Client: My target is a DUF4440 domain-containing protein from Coxiella burnetii, possibly just one domain of it.

Target: MDSLFKKIFENEKKLLDPKNYLDEITELLADDFIEIGSSGHVYYRNDVIFQLSNLNIQEIKILNFEAKLVEKNIVLVLYKAEKKISNSNVTQISFRSSLWKRVKGTWKIIFHQGTLET

Starting minibinder: LTAAQRLKAERLKEELQSDNADVTSVELEFDEDGEVQIARLNVVATVSSASSDGGSILSGDDDQ

The predicted pose of the binder on its target:
Amino acid sequence: MDSLFKKIFENEKKLLDPKNYLDEITELLADDFIEIGSSGHVYYRNDVIFQLSNLNIQEIKILNFEAKLVEKNIVLVLYKAEKKISNSNVTQISFRSSLWKRVKGTWKIIFHQGTLET
Amino acid sequence: LTAAQRLKAERLKEELQSDNADVTSVELEFDEDGEVQIARLNVVATVSSASSDGGSILSGDDDQ
């Protein structure tokens, strides 16, 4: 039970599965969490929680995951996500980045950004 | 790598893969103190997810 990188990977999966992990996700989000969407919109913690409550079922695949301990209390995460658009055969691939920070002994996500693959 | 670093790497790789079967390989880089600094997972992990029609969260914007 000592692998930070295993915990971060498992927490990133939970963030993408709000149907099953909504309560855990609200605890993983830092108070000052910021997301920048691929459109350039900025979302804050309450925006994220509101939108996660409006669920559509779909699958997301995580492809290739990298985590770097940038310093003692900060982890940078990079991965590719593949998502099928609902009612469509179209798939969308995005490159995702997250920053995790240890806050009072708990790792919380403070930043997320997605960029669409061209 | 020292023998101790190799053992730590193998243990970490085993932990990652045993609890995450969709991880097919793990590459690690170590800092100068011998602790893991970077983990790279070769993975195709399917997760059930949801997005709102009003926007995309934790995945970028799917819907404007």
């Amino acid at each position: 039970m000592d692998s930070l990188f295993k915990k971060i990977f498992e927490n990133e999966k939970k963030l993408l599965d709000p149907k099953n992990y909504l309560d855990e996700i609200t605890e993983l989000l830092a108070d000052d969490f910021i997301e920048i969407g691929s459109s350039g919109h900025v979302y804050y913690r309450n925006d994220v929680i509101f939108q996660l409550s409006n669920l559509n079922i779909q699958e997301i695949k995580i492809l290739n995951f990298e985590a770097k301990l940038v310093e003692k209390n900060i982890v940078l995460v990079l991965y590719k996500a593949e998502k099928k658009i609902s009612n469509s055969n179209v798939t969308q691939i995005s490159f995702r980045s997250s920053l995790w920070k240890r806050v009072k002994g708990t790792w919380k996500i403070i930043f997320h950004q997605g960029t669409l693959e061209t | 790598l020292t023998a101790a670093q190799r053992l730590k790497a193998e243990r970490l790789k085993e932990e990652l893969q045993s609890d995450n079967a969709d991880v097919t390989s793990v590459e690690l880089e170590f800092d100068e103190d011998g602790e893991v600094q970077i983990a790279r997972l070769n993975v195709v992990a399917t997760v059930s997810s949801a997005s709102s029609d009003g926007g995309s969260i934790l995945s970028g914007d799917d819907d404007q």

What is the site like?

Consultant: The binder's second strand pairs with the target's backbone from Ile60 to Leu69, beside a target helix bearing Phe5 and Phe9. The binder's tail reaches toward target Glu35 and His112. However plausible, these structures and binding effects are computed, not measured.

Client: The first candidate is L12R+V43N+A50Q. Binder Leu12 grazes target Phe5, Val43 pairs with target Asn64, and Ala50 rests on target Asn56. True or false: this would cost binding.

Consultant: True, predicted binding drops sharply. No reliable complex emerges, so the cause cannot be traced to one mutation.

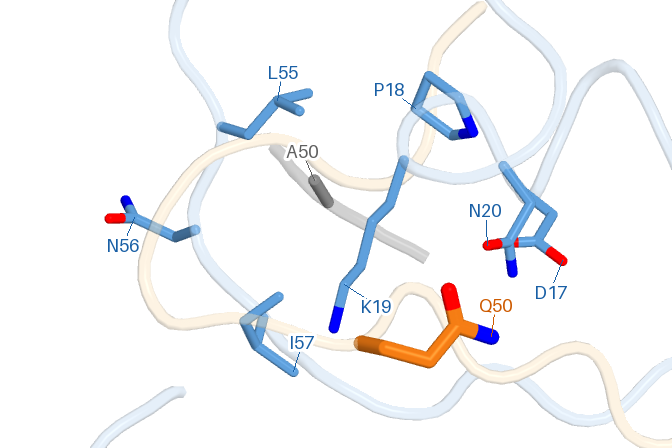
A50Q laid onto the earlier pose near target Leu55 and Asn56, with the old side chain gray, the new orange and target residues blue. Dashes in these pictures mark polar contacts in a single prediction; the discussion ignores those that don't recur across predictions.

Client: In V43W+L58R, Val43 changes again, along with Leu58, which nestles against target Leu15, Phe33 and His112. Does it hold on as well?

Consultant: No, it is predicted to hold less well. Trp43 loses the strand pairing, and Arg58 leaves target Phe33 and His112. That largely nonpolar pocket probably suits leucine better.

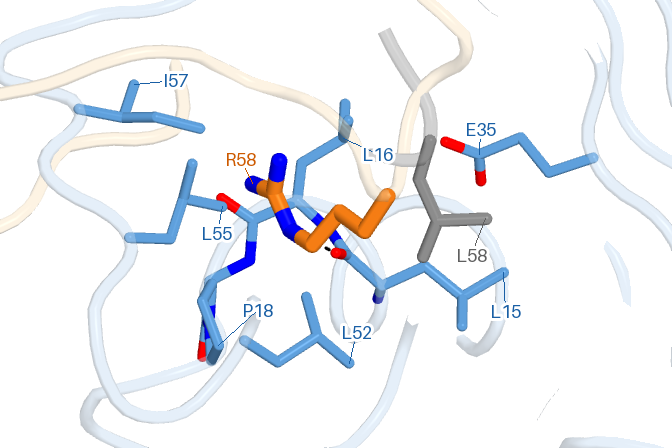
L58R with target Leu15, Glu35 and Leu52.

Client: Next is N20K+D22W+I57R. Asn20 hydrogen-bonds to target Glu10 and Lys13, Asp22 has no lasting partner, and Ile57 touches target Tyr43, Val48 and Gln51. Is it an improvement?

Consultant: No, it's predicted to be on par. Lys20 and Trp22 find no stable partners, and Arg57 sits near the like-charged target Lys83. The old contacts seem dispensable.

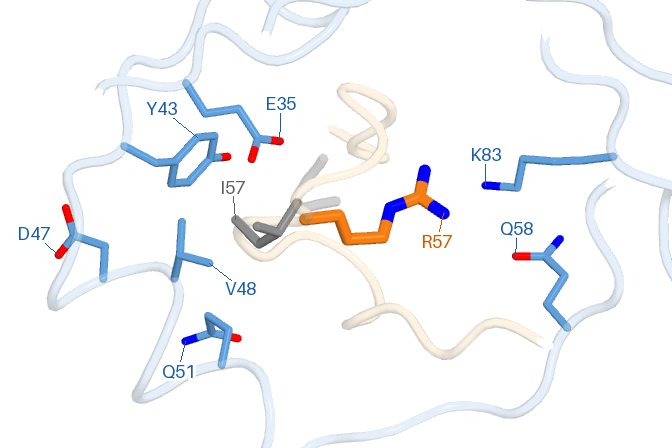
I57R with target Tyr43, Val48 and Lys83.

Client: L12S+T46F changes the lightly engaged Leu12, and Thr46, which lies against target Glu59. True or false: binding would suffer.

Consultant: True, and heavily, in the prediction. No dependable pose remains. Both Leu12 replacements accompany such a collapse, so it may support the binder's fold, though neither is isolated.

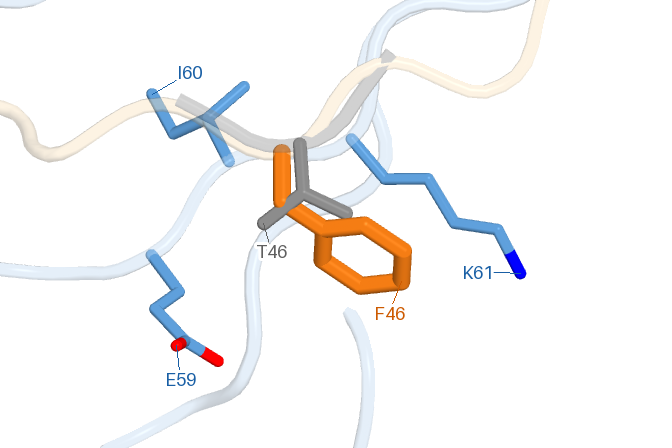
T46F with target Glu59, Ile60 and Lys61.

Client: What about L41S+S59D? Leu41 sits against target Phe9 and Phe65, and Ser59 hydrogen-bonds to target Glu35, Lys83 and Arg96. Does it hold as well?

Consultant: No, its modelled hold is weaker. Asp59 forms a salt bridge with target Lys83. Ser41 keeps its backbone pairing but loses the packing on both rings, the likelier cost.

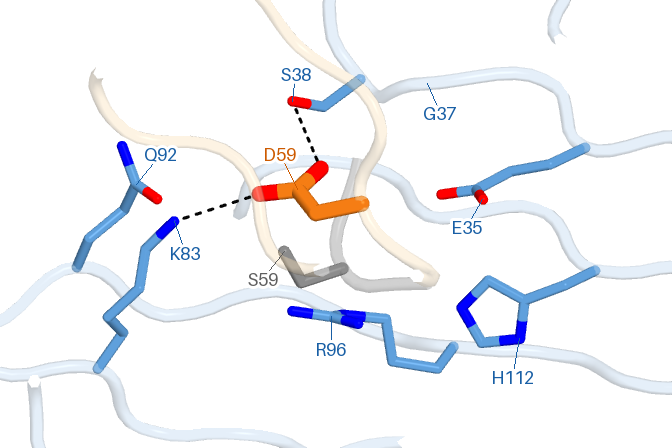
S59D with target Glu35, Lys83 and Arg96.

Client: S59D+D62Y repeats one mutation and replaces Asp62, which forms a salt bridge with target Lys83. Does it beat the running best?

Consultant: No, they are computed to be level. Tyr62 has no lasting contact, while Asp59 takes over the bridge. That strengthens the suspicion against L41S.

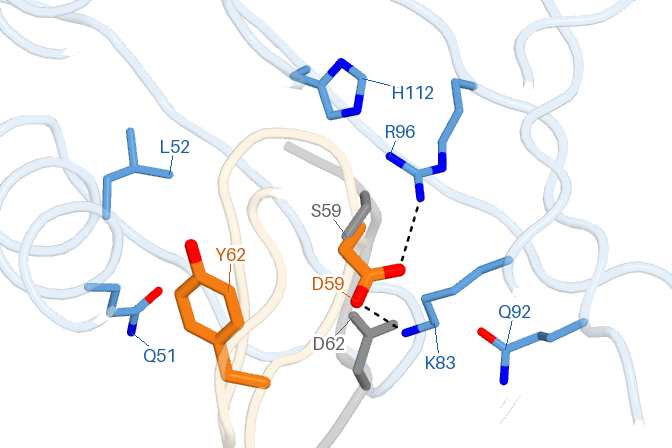
S59D+D62Y with target Lys83 and Arg96.

Client: Consider E15Y+T46S+S51D. Glu15 brushes target Lys6, Thr46 touches target Glu59, and Ser51 hydrogen-bonds to target Asn56 and Gln58. True or false: it would lose binding.

Consultant: True, predicted binding falls. Yet Tyr15 packs against target Lys6, Ser46 hydrogen-bonds to target Glu59, and Asp51 bridges to target Lys83. These contacts don't explain the loss.

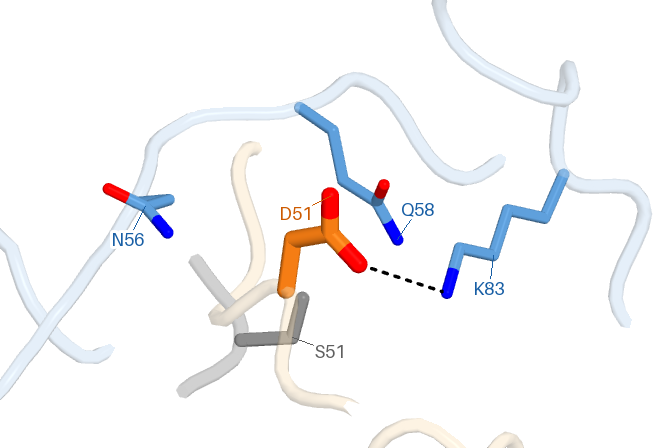
S51D with target Asn56, Gln58 and Lys83.

Client: Q37V+S51A alters Ser51 again, plus Gln37, whose backbone pairs with target Leu69. Does it hold as well?

Consultant: Yes, about as well, as modelled. Val37 keeps the pairing, which needs no particular polar side chain. Ala51 loses its hydrogen bonds, so they appear optional.

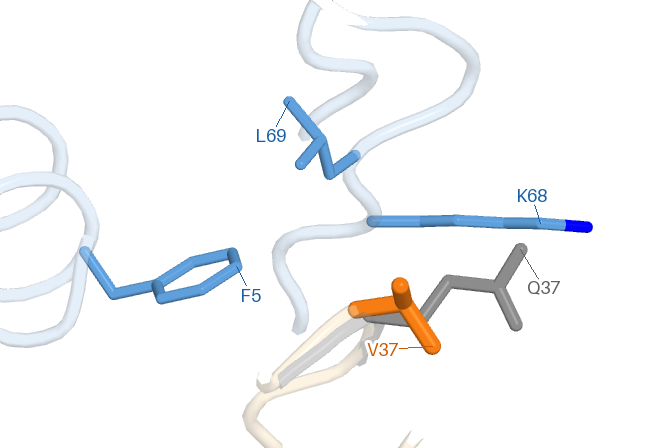
Q37V with target Phe5, Lys68 and Leu69.

Client: E15K+I38P+S51I revisits Glu15 and Ser51 and replaces Ile38, which lies on target Glu66 and Lys68. Is it an improvement?

Consultant: No, it's a large predicted step backward, with no trustworthy pose. Proline lacks a backbone NH and may disrupt the strand, though the other mutations could contribute.

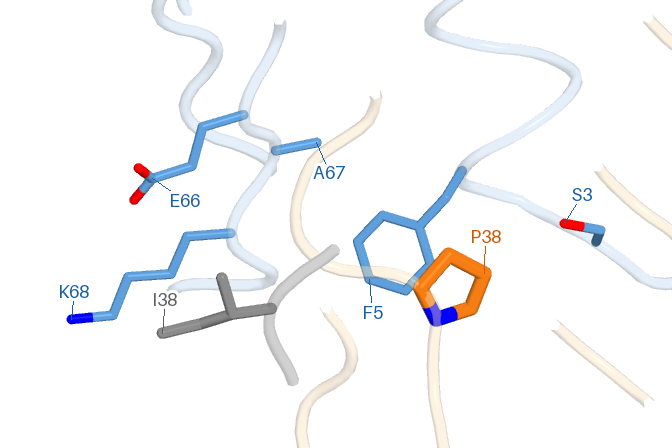
I38P laid onto the earlier pose near target Glu66 and Lys68.

Client: In L16F+V23F+N42D, Leu16 touches target Lys6, Val23 touches target Phe9, and Asn42 skims target Asn64. True or false: binding would drop.

Consultant: True, as predicted. Phe16 reaches target Phe5 and Phe9, but Phe23 loses contact and Asp42 stays peripheral. Two added rings may fit poorly here.

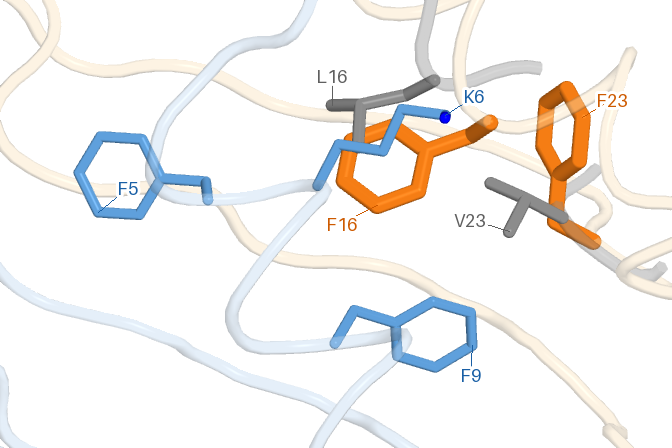
L16F+V23F with target Phe5, Lys6 and Phe9.

Client: Take N42K+S49R+S56I. Asn42 and Ser56 hardly meet the target, while Ser49 hydrogen-bonds to the backbones of target Leu16 and Gln58. Does the hold survive intact?

Consultant: No, it is expected to weaken. Lys42 and Ile56 have no steady partners, and Arg49 keeps only the bond to target Gln58. Losing serine's hydroxyl may matter.

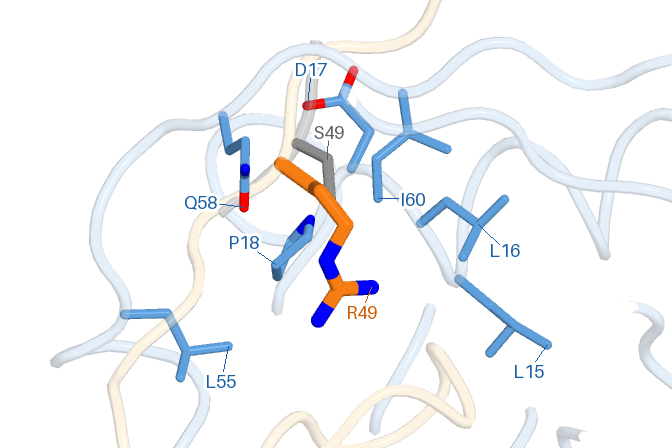
S49R with target Leu16 and Gln58.

Client: Now R11Y+A39S+R40L. Arg11 has no regular partner, Ala39 touches target Phe5 and pairs with target Ala67, and Arg40 forms a salt bridge with target Glu66. Is it better?

Consultant: No, it's predicted to be much worse, without a credible complex. Leucine cannot make that bridge, and serine may sit poorly against the ring.

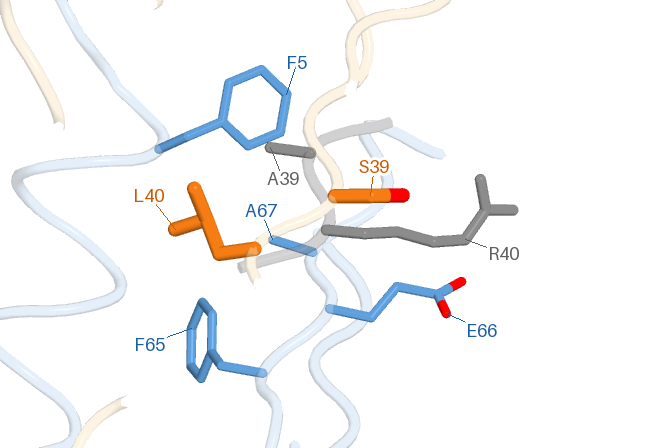
A39S+R40L laid onto the earlier pose near target Phe5 and Glu66.

Client: A39S+R40Y+A45G changes the same pair, plus Ala45, which pairs with target Ile62. True or false: it would cost binding.

Consultant: True, the predicted loss is large, and again no pose is reliable. Both candidates carry A39S and remove Arg40, so those effects cannot be separated. Glycine may also loosen the strand.

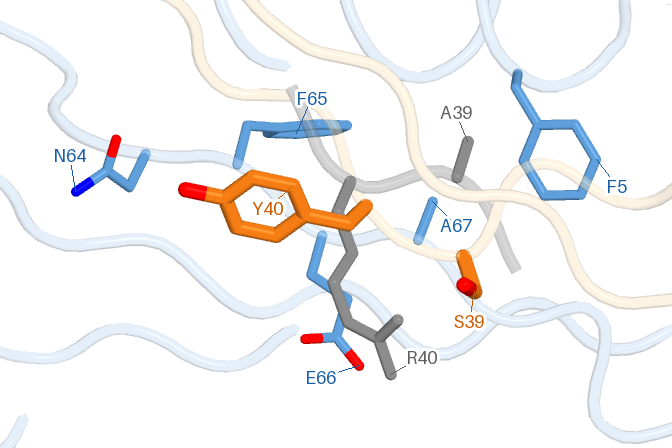
A39S+R40Y laid onto the earlier pose near target Phe5, Glu66 and Ala67.

Client: A45N+S51I changes Ala45, paired with target Ile62, and Ser51, bonded to target Asn56 and Gln58. Does it hold as well?

Consultant: No, less well in the model. Both lose their hydrogen bonds, and binder Val43 comes unpaired too. Since Ala51 is tolerated, strand disruption by Asn45 seems plausible, though Ile51's bulk may contribute.

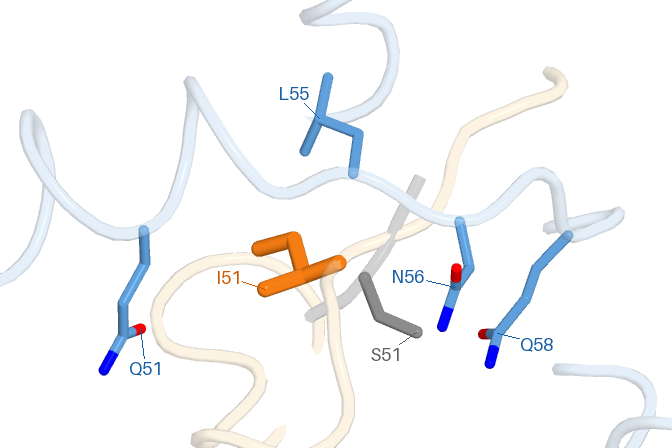
S51I with target Leu55, Asn56 and Gln58.

Client: In V36A+I38T+S48K, Val36 touches target Phe5, Ile38 touches target Glu66 and Lys68, and Ser48 grazes target Asp17. Is it an improvement?

Consultant: Yes, a predicted improvement, and it becomes the running best. Ala36 and Lys48 make only light contact, Thr38 keeps its partners, and binder Leu16 and Ala21 now reach target Phe9. Threonine favors strands and may suit its charged neighbors, but no mutation can claim sole credit.

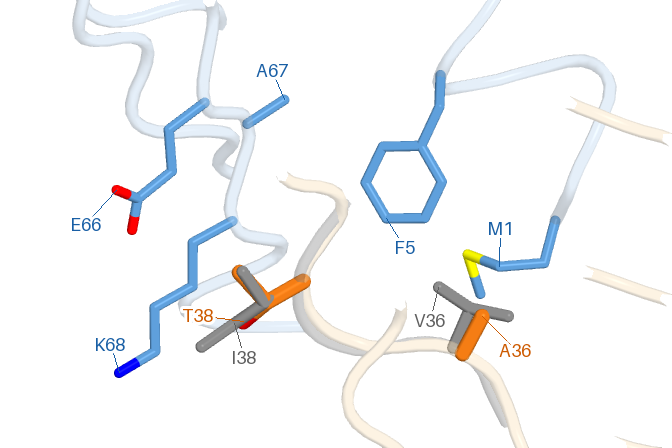
V36A+I38T with target Phe5, Glu66 and Lys68.

Client: On that design comes A21V+I57Q. Ala21 touches target Phe9, and Ile57 now only brushes target Glu35. True or false: it would lose binding.

Consultant: False, predicted binding rises, making this the running best. The pose shifts: Val21 covers target Phe9 and Lys13, Gln57 meets target Leu16 and Ile60, and binder Asp61 bridges to target Arg96. Fuller packing and a reseated tail may both help.

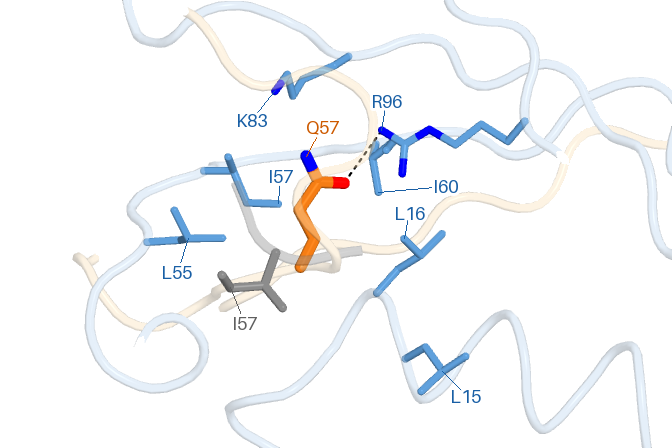
I57Q, with the old binder laid onto the new pose, near target Leu16 and Ile60.

Client: Then A45V+D62L. Ala45 pairs with target Ile62 and touches target Phe9, while Asp62 now hydrogen-bonds to target Ser38, Ser39 and Tyr43. Does it hold as well?

Consultant: No, the predicted hold weakens. Val45 adds packing, but Leu62 loses every steady contact. Asp62, replaceable earlier, probably anchors the tail in this pose, although crowding by Val45 remains possible.

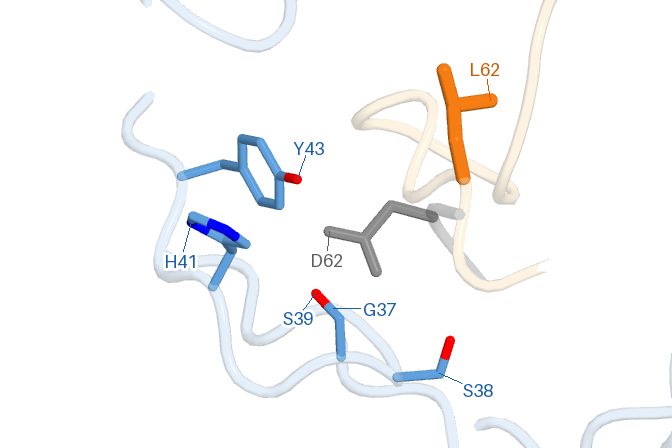
D62L with target Ser38, Ser39 and Tyr43.

Client: Which design comes out best overall?

Consultant: The one carrying V36A+I38T+S48K and A21V+I57Q, predicted to bind far better than the start, with a confidently modelled interface.

Final sequence: LTAAQRLKAERLKEELQSDNVDVTSVELEFDEDGEAQTARLNVVATVKSASSDGGSQLSGDDDQ

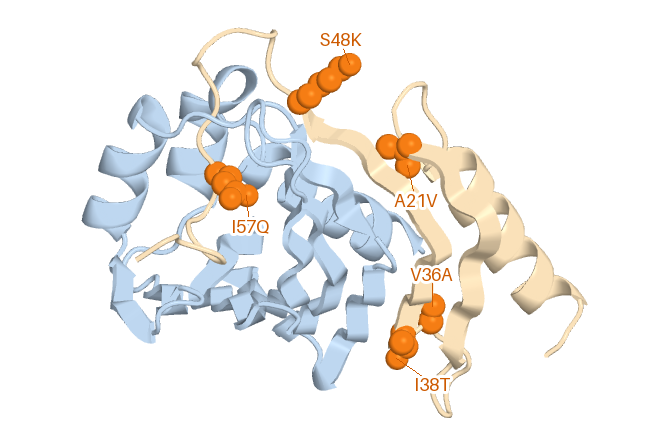
The final complex, target pale blue and binder pale orange, with side chains that differ from the start as orange spheres.

Client: So what does this target want?

Consultant: The predictions favor an unbroken binder strand from position 37 to 47, paired with the target's exposed strand. Along it, they favor nonpolar Ala39, Leu41, Val43 and Ala45 facing target Phe5 and Phe9, with binder Leu16 and Val21 adding cover. On the other face, binder Arg40 and Thr38 suit target Glu66.

In the tail, they favor Leu58 in the pocket by target Phe33 and His112, Gln57 beside it, and acidic Asp61 and Asp62 toward the target's Arg96 and its Ser38–Ser39 loop, respectively.

They disfavor proline or glycine in the strand, polar replacements at its nonpolar positions, a charge at binder position 58, and replacing binder Leu12. Since every candidate combines mutations, each preference remains an inference.